A phenylalanine in a loop, with methionine and isoleucine side chains nearby, marks the site examined on the target, an ester cyclase from Bacteroidota.

Target sequence: MDIASLNKTVVKRFNSAFMEKADLKVLPEIVADDFINHTAAKMVSSDVAGLIRFIEILHGGFSEIKVDIHEMIAEGDLVATRKTIHAVHTGMIFGHAPTGKAVTFSVMDFVKLRGGKYIAHWGQNNVMEVIGQL

Starting design, a helical minibinder of 91 residues: GLEEFAERMKERGVEFLEQLTPEELESPEGRRAVENFLLYLVMSLEKYVETNGDSEDEEEQEERLAELAEELKDFIEEEYEERLRRARRRR

The predicted pose of the binder on its target:
């Protein structure tokens, strides 16, 4: 199995175990100690602690989280993903009391891997816009 | 413009703080909620600049954004601390 295929498997596991299920135990297996999220919000740490904060906020405000990966392209040590995250607004988030509404977040991101572990991430998404419409 | 939007973010922060009871303000859950709302306000400011910013001077825009984000953080933290002091007085 080539490096690109192995890297895609890691990205799928990140989305299924971490994003969908908030399984923090996966992080030491697939995220490197020197990981940097280059597009983290300025008040959020760019390391793995920032990933944990993001997932705790997401799963605190939303439930029934499912990730649909629409495209995944790998070349060398890079994987690009276009995905949607589907959820239900069941908890307090950013001052919005739960509405029960189904939401969809659109995400495009780019990860760099080394030895089967994330070392860098860049992303764009519409999370702020979607939450602002609640 | 950007300055006016930043002032609106300060107002939203105060409005959020006013929704919390004294008990909520003192709780670990309340502190976390305030920190998350501040994060949301800073992200809103960043998004405003991305949508409405002048791309001809990106470095100057980034400096101004950082200044306003720091001002917003300081303002909301002071407002939170003042309300915490009032809540502790009631105990």
């Amino acid at each position: 199995m080539d490096i690109a295929s192995l890297n895609k498997t890691v990205v799928k596991r990140f989305n299924s175990a971490f994003m969908e299920k908030a399984d923090l135990k996966v992080l030491p297996e697939i995220v490197a100690d020197d990981f940097i999220n280059h597009t983290a919000a300025k008040m959020v740490s760019s390391d793995v602690a920032g990933l944990i904060r993001f997932i705790e906020i997401l799963h605190g405000g939303f439930s029934e989280i499912k990730v649909d990966i629409h495209e995944m392209i790998a070349e060398g040590d890079l994987v690009a993903t276009r995905k949607t995250i589907h959820a239900v607004h069941t908890g307090m988030i950013f001052g919005h009391a739960p509405t029960g509404k189904a939401v969809t977040f659109s995400v495009m991101d780019f990860v760099k891997l080394r030895g089967g572990k994330y070392i860098a991430h860049w992303g764009q998404n519409n999370v702020m816009e979607v939450i602002g419409q609640l | 413009g950007l300055e006016e939007f930043a002032e609106r973010m300060k107002e939203r922060g105060v409005e959020f703080l006013e929704q919390l009871t004294p008990e909520e303000l003192e709780s670990p859950e309340g502190r976390r909620a305030v920190e998350n709302f501040l994060l949301y306000l800073v992200m809103s400011l960043e998004k405003y600049v991305e949508t409405n910013g002048d791309s001809e001077d990106e470095e100057e825009q980034e400096e101004r954004l950082a200044e306003l984000a720091e001002e917003l953080k300081d303002f909301i933290e002071e407002e939170y601390e003042e309300r915490l002091r009032r809540a502790r007085r009631r105990r």

All structures and binding effects described here are computed predictions, not measurements. Each step mutates the best design so far, called the reference, and is compared with it.

## Step 1

With Asn36Glu + Leu39Ile, predicted binding improves over the starting design, which has no reliable placement on the target. In binder helix 3, Glu36 now rests against target Ile57 and Phe94, and Ile39 against target Met43 and Val44. Branched isoleucine plausibly suits this nonpolar patch, although neither mutation is tested alone. The variant becomes the reference.

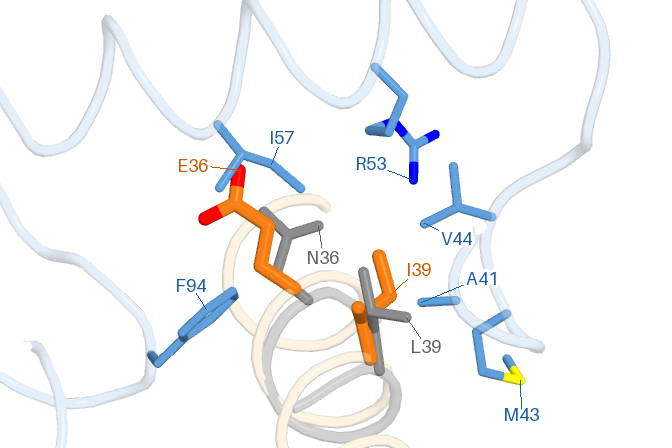
Asn36Glu + Leu39Ile, with old side chains in gray, new ones in orange, and target residues including Met43, Val44, Ile57 and Phe94 in blue. Throughout, dashed lines are the polar contacts of just the one model drawn; a bond that most other predictions lack is treated as absent in the text.

## Step 2

Tyr40His + Glu46Asp + Lys47Ile + Lys73Leu brings a large predicted loss in complex formation, leaving no dependable pose. In the reference, binder Tyr40 contacts target Phe94 and Met128, Glu46 hydrogen-bonds to the backbone of target Lys42, Lys47 pairs with target Glu129, and Lys73 lies against target Met43. A smaller ring, a shorter acid or the missing charges could each contribute.

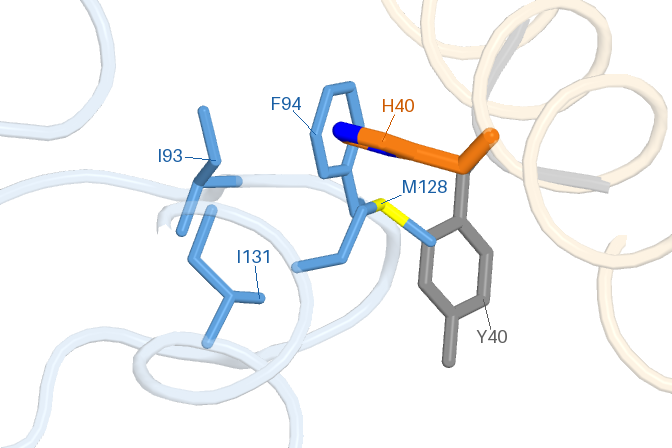
Tyr40His laid onto the reference pose, near target Phe94 and Met128.

## Step 3

Phe16Ala + Ile39Leu + Ala69Pro shows a steep fall in computed affinity and cannot be placed with confidence. Binder Phe16 loses the ring that covers target Gly95, and position 39 reverts to leucine. Binder Ala69 only grazes target Lys42, but proline there may disrupt helix 4.

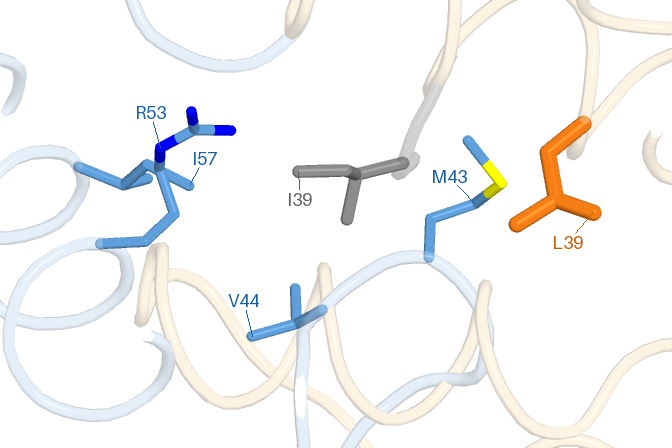
Ile39Leu laid onto the reference pose, near target Met43 and Val44.

## Step 4

Versus the reference, Tyr40Trp is predicted to bind better and is retained. Binder Trp40 keeps the tyrosine's contacts with target Phe94 and Met128 and extends to target His96, Ile131 and Gly132. The larger indole appears to fill this mostly hydrophobic region more completely. Nearby, target Phe94 exchanges contact with binder Phe37 for binder Ile39, and binder Lys47 reaches target Met128.

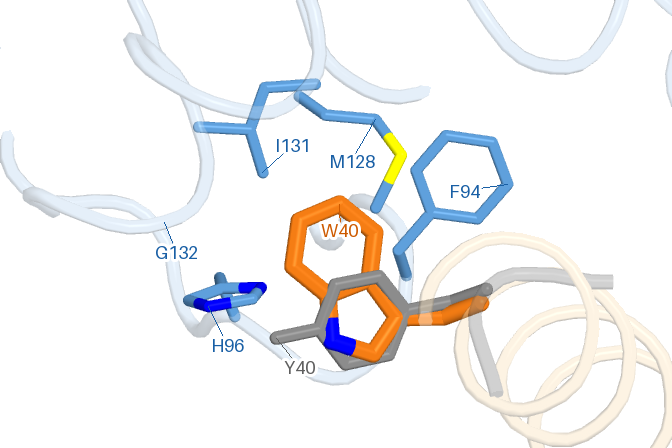
Tyr40Trp with target Phe94, His96, Met128, Ile131 and Gly132.

## Step 5

For modelled binding, Glu46Ser + Leu65Pro is strongly detrimental, and no clear pose emerges. Both original binder residues contact target Lys42. Serine is probably too short to keep the glutamate's hydrogen bond to that backbone, while proline may distort binder helix 4.

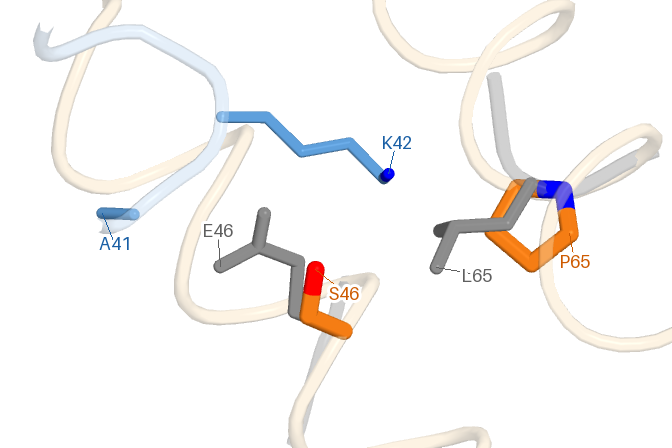
Glu46Ser + Leu65Pro laid onto the reference pose, near target Ala41 and Lys42.

## Step 6

For Glu35Tyr + Met43Arg, the predicted interface is far weaker and its geometry uncertain. Binder Glu35 only brushes target Arg53, whereas the binder's own Met43 sits against target Ala41 and Met128. Placing a charged arginine in that nonpolar setting is a likely cost.

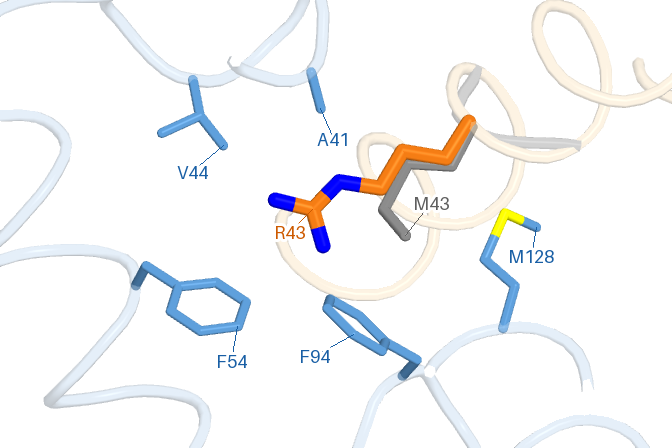
Binder Met43Arg laid onto the reference pose, near target Ala41, Phe94 and Met128.

## Step 7

With Glu35Arg + Ala66Leu, predicted binding deteriorates sharply, and no reliable pose remains. Binder Arg35 would put a positive charge near target Arg53, suggesting repulsion. Binder Ala66 has no persistent target contact, so the contacts say little about the leucine.

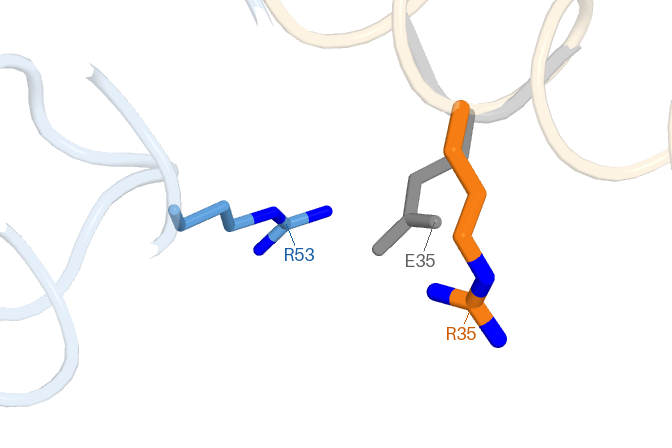
Glu35Arg laid onto the reference pose, near target Arg53.

## Step 8

Phe37Leu + Ile39Met + Val42Ala + Leu65Asp causes a large computed loss in complex formation, with no trustworthy placement. In the reference, binder Phe37 meets target Gly95, Ile39 and Val42 meet target Met43, and Leu65 meets target Lys42. Reshaping or removing so much nonpolar surface probably spoils the fit.

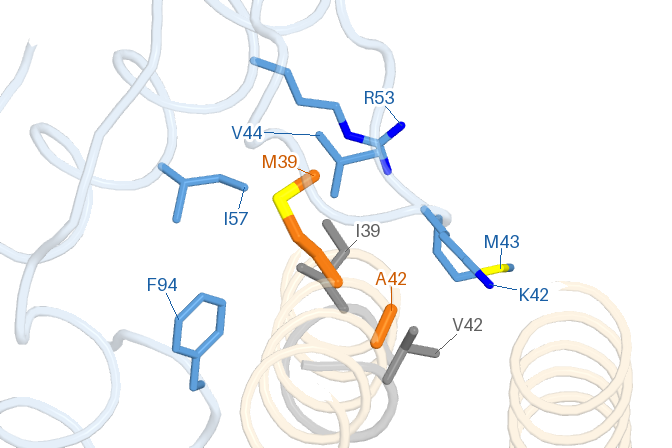
Ile39Met + Val42Ala with target Lys42, Met43, Val44 and Phe94.

## Step 9

Phe16Tyr + Lys47Ala shows much lower predicted affinity and no well-defined pose. Alanine cannot keep binder Lys47's salt bridge to target Glu129 or its reach to target Met128. The added hydroxyl at binder position 16 may also fit poorly beside target Gly95.

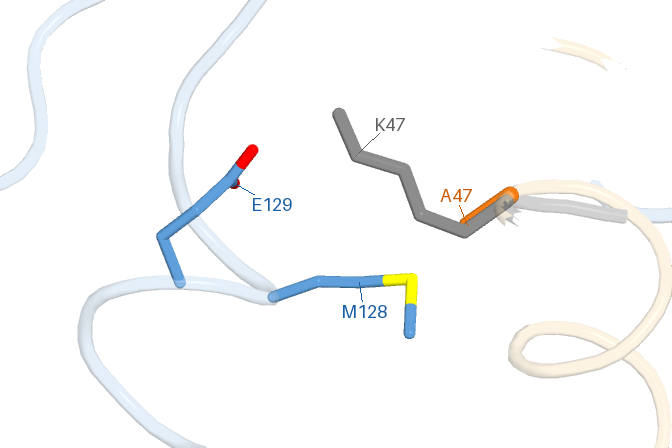
Lys47Ala laid onto the reference pose, near target Met128 and Glu129.

## Step 10

Compared with the reference, Ile39Leu + Glu50Arg + Lys73Glu is expected to bind worse. Binder Leu39 keeps target Phe94 but trades target Met43 for Val44, while binder Glu73 still touches target Met43. Binder Arg50 approaches the like charge of target Lys42. Although binder Phe37 regains target Phe94, Trp40 loses target His96 and Lys47 loses its packing against target Met128, so a looser fit along helix 3 may be responsible.

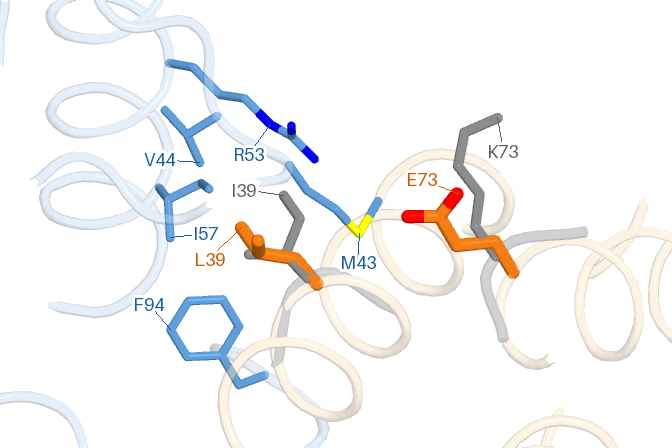
Ile39Leu + Lys73Glu with target Met43, Val44 and Phe94.

## Step 11

Gln19Ser + Ala33Asp + Ala66Asp is beneficial for predicted binding and is carried forward. None of the replaced residues contacts the target consistently. Binder Asp66 now forms a salt bridge with target Lys42, Asp33 grazes target Met92, and Ser19 stays out of contact. Binder Glu36 also gains a hydrogen bond to the backbone of target Phe94. These polar interactions plausibly explain the gain, though no mutation is isolated.

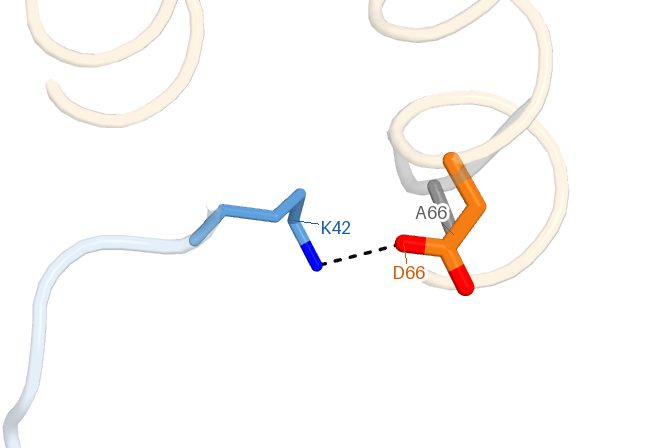
Ala66Asp with target Lys42.

## Step 12

For Asp33Glu + Glu46Trp + Asp66Asn, the modelled interface is much weaker, and the binder sits differently. Target Lys42 loses the hydrogen bond from binder Glu46 and the salt bridge from binder Asp66. Trp46 instead lies on another patch, including target Glu71, Arg82 and Met108, suggesting that the acids help hold the original orientation.

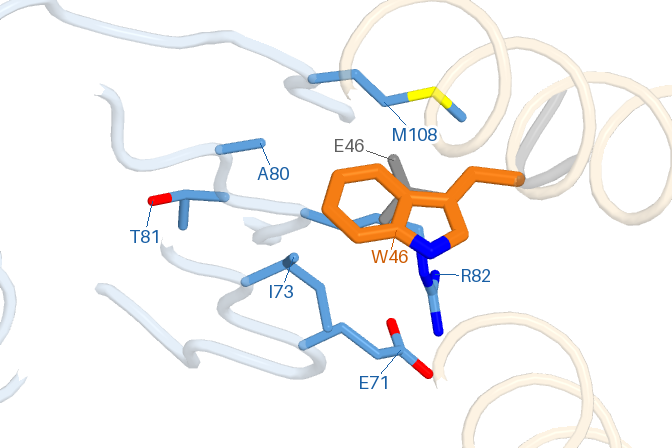
Glu46Trp with the old binder laid onto the new pose, near target Glu71, Arg82 and Met108.

## Step 13

With Phe37Leu + Glu62Asp + Leu65Tyr, computed binding deteriorates greatly and the pose shifts. Binder Leu37 only skims target Phe94, where the phenylalanine lay on target Gly95. Binder Asp62 loses the glutamate's salt bridge to target Lys42, perhaps through shorter reach. Binder Tyr65 still contacts that lysine, but Glu46 releases it, and binder Met43 leaves target Phe94.

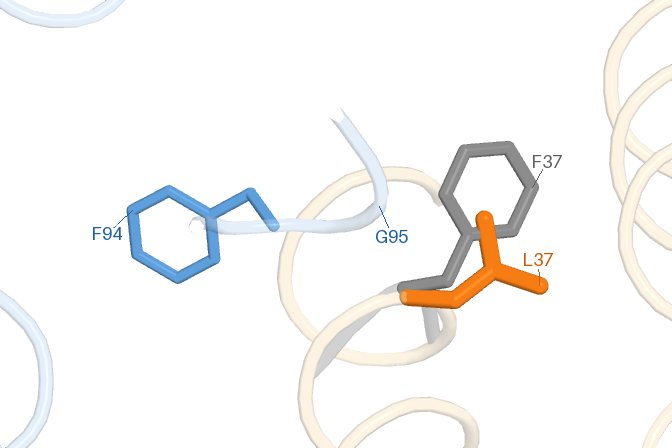
Phe37Leu with target Phe94 and Gly95.

## Step 14

Asp33Val + Glu35Ala + Leu65Gln + Ala69Gly gives a large predicted loss in complex formation and a different pose. Binder position 33 moves from target Met92 to the edge of target Arg82, and the other mutated positions make no lasting contact. Losing leucine against target Lys42 and loosening binder helix 4 with glycine are possible causes.

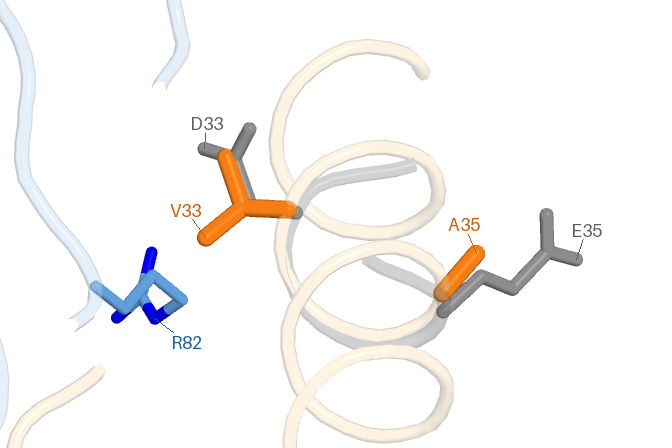
Asp33Val + Glu35Ala with the old binder laid onto the new pose, near target Arg82.

## Step 15

Ser44Lys + Glu71Arg + Ile76Val + Arg83His shows a gain in predicted affinity and becomes the reference. Binder Ser44 scarcely reaches target Met128, whereas Lys44 lies against it, probably through its long aliphatic segment. The other mutations, all in helix 4, make no stable target contact, but indirect contributions remain possible.

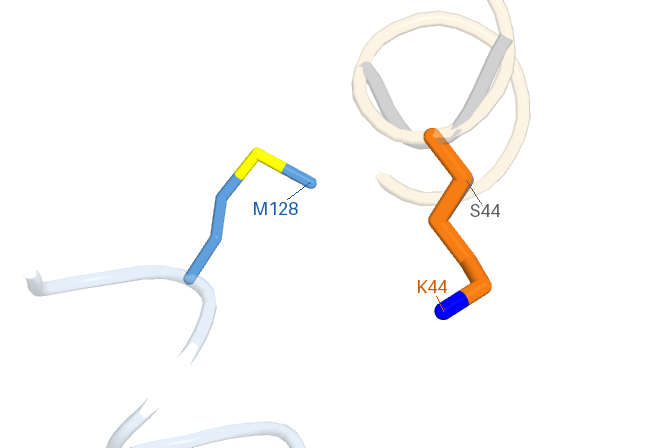
Ser44Lys with target Met128.

## Step 16

Versus the reference, Glu24Gln + Glu50Arg + Arg91Gln is predicted to bind about equally well and is not adopted. Binder positions 24 and 91 stay off the interface. Glu50 only brushes target Gln124, and Arg50 again approaches target Lys42. This like-charge approach therefore seems tolerable, and is unlikely by itself to explain step 10.

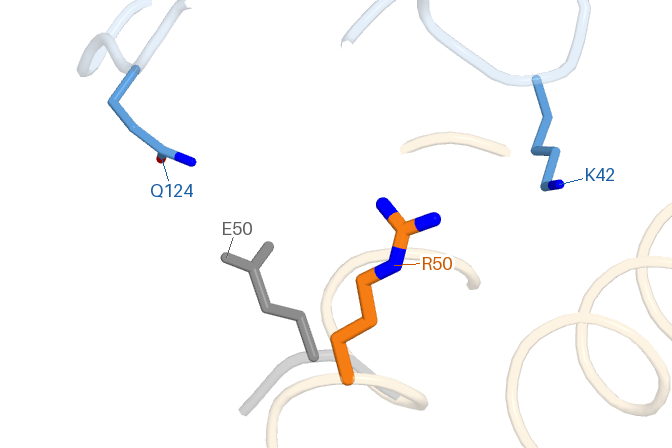
Glu50Arg with target Lys42 and Gln124.

## Final design

The best design comes from step 15 and combines the mutations of steps 1, 4, 11 and 15. Its predicted binding is far better than that of the start, and its interface is modelled with confidence.

Final sequence: GLEEFAERMKERGVEFLESLTPEELESPEGRRDVEEFLIWLVMKLEKYVETNGDSEDEEEQEERLDELAERLKDFVEEEYEEHLRRARRRR

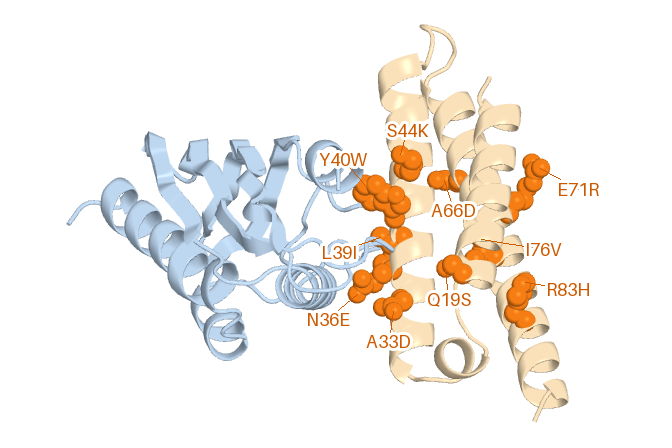
The final complex, with the target in pale blue, the binder in pale orange, and side chains that differ from the start as orange spheres.

## What the predictions favor

The predictions favor a helix that presents nonpolar surface to target Met43, Phe94 and Met128. Tryptophan at binder position 40 has the clearest support, as the only mutation tested alone. Around it, the preferred binder has Ile39, Val42 and Met43, phenylalanines at 16 and 37 over target Gly95, and long lysines at 44 and 47 along target Met128. Binder Glu36 adds a hydrogen bond to the backbone of target Phe94.

Around target Lys42, the predictions favor acids with suitable reach: binder Glu46 for its backbone, and Glu62 and Asp66 for its charge, with Leu65 alongside.

Changes to avoid include proline or glycine in helix 4, charge at binder position 43, trimming the nonpolar contacts, and shortening or neutralizing the acids facing target Lys42. Each of these cautions is an inference from variants carrying several mutations.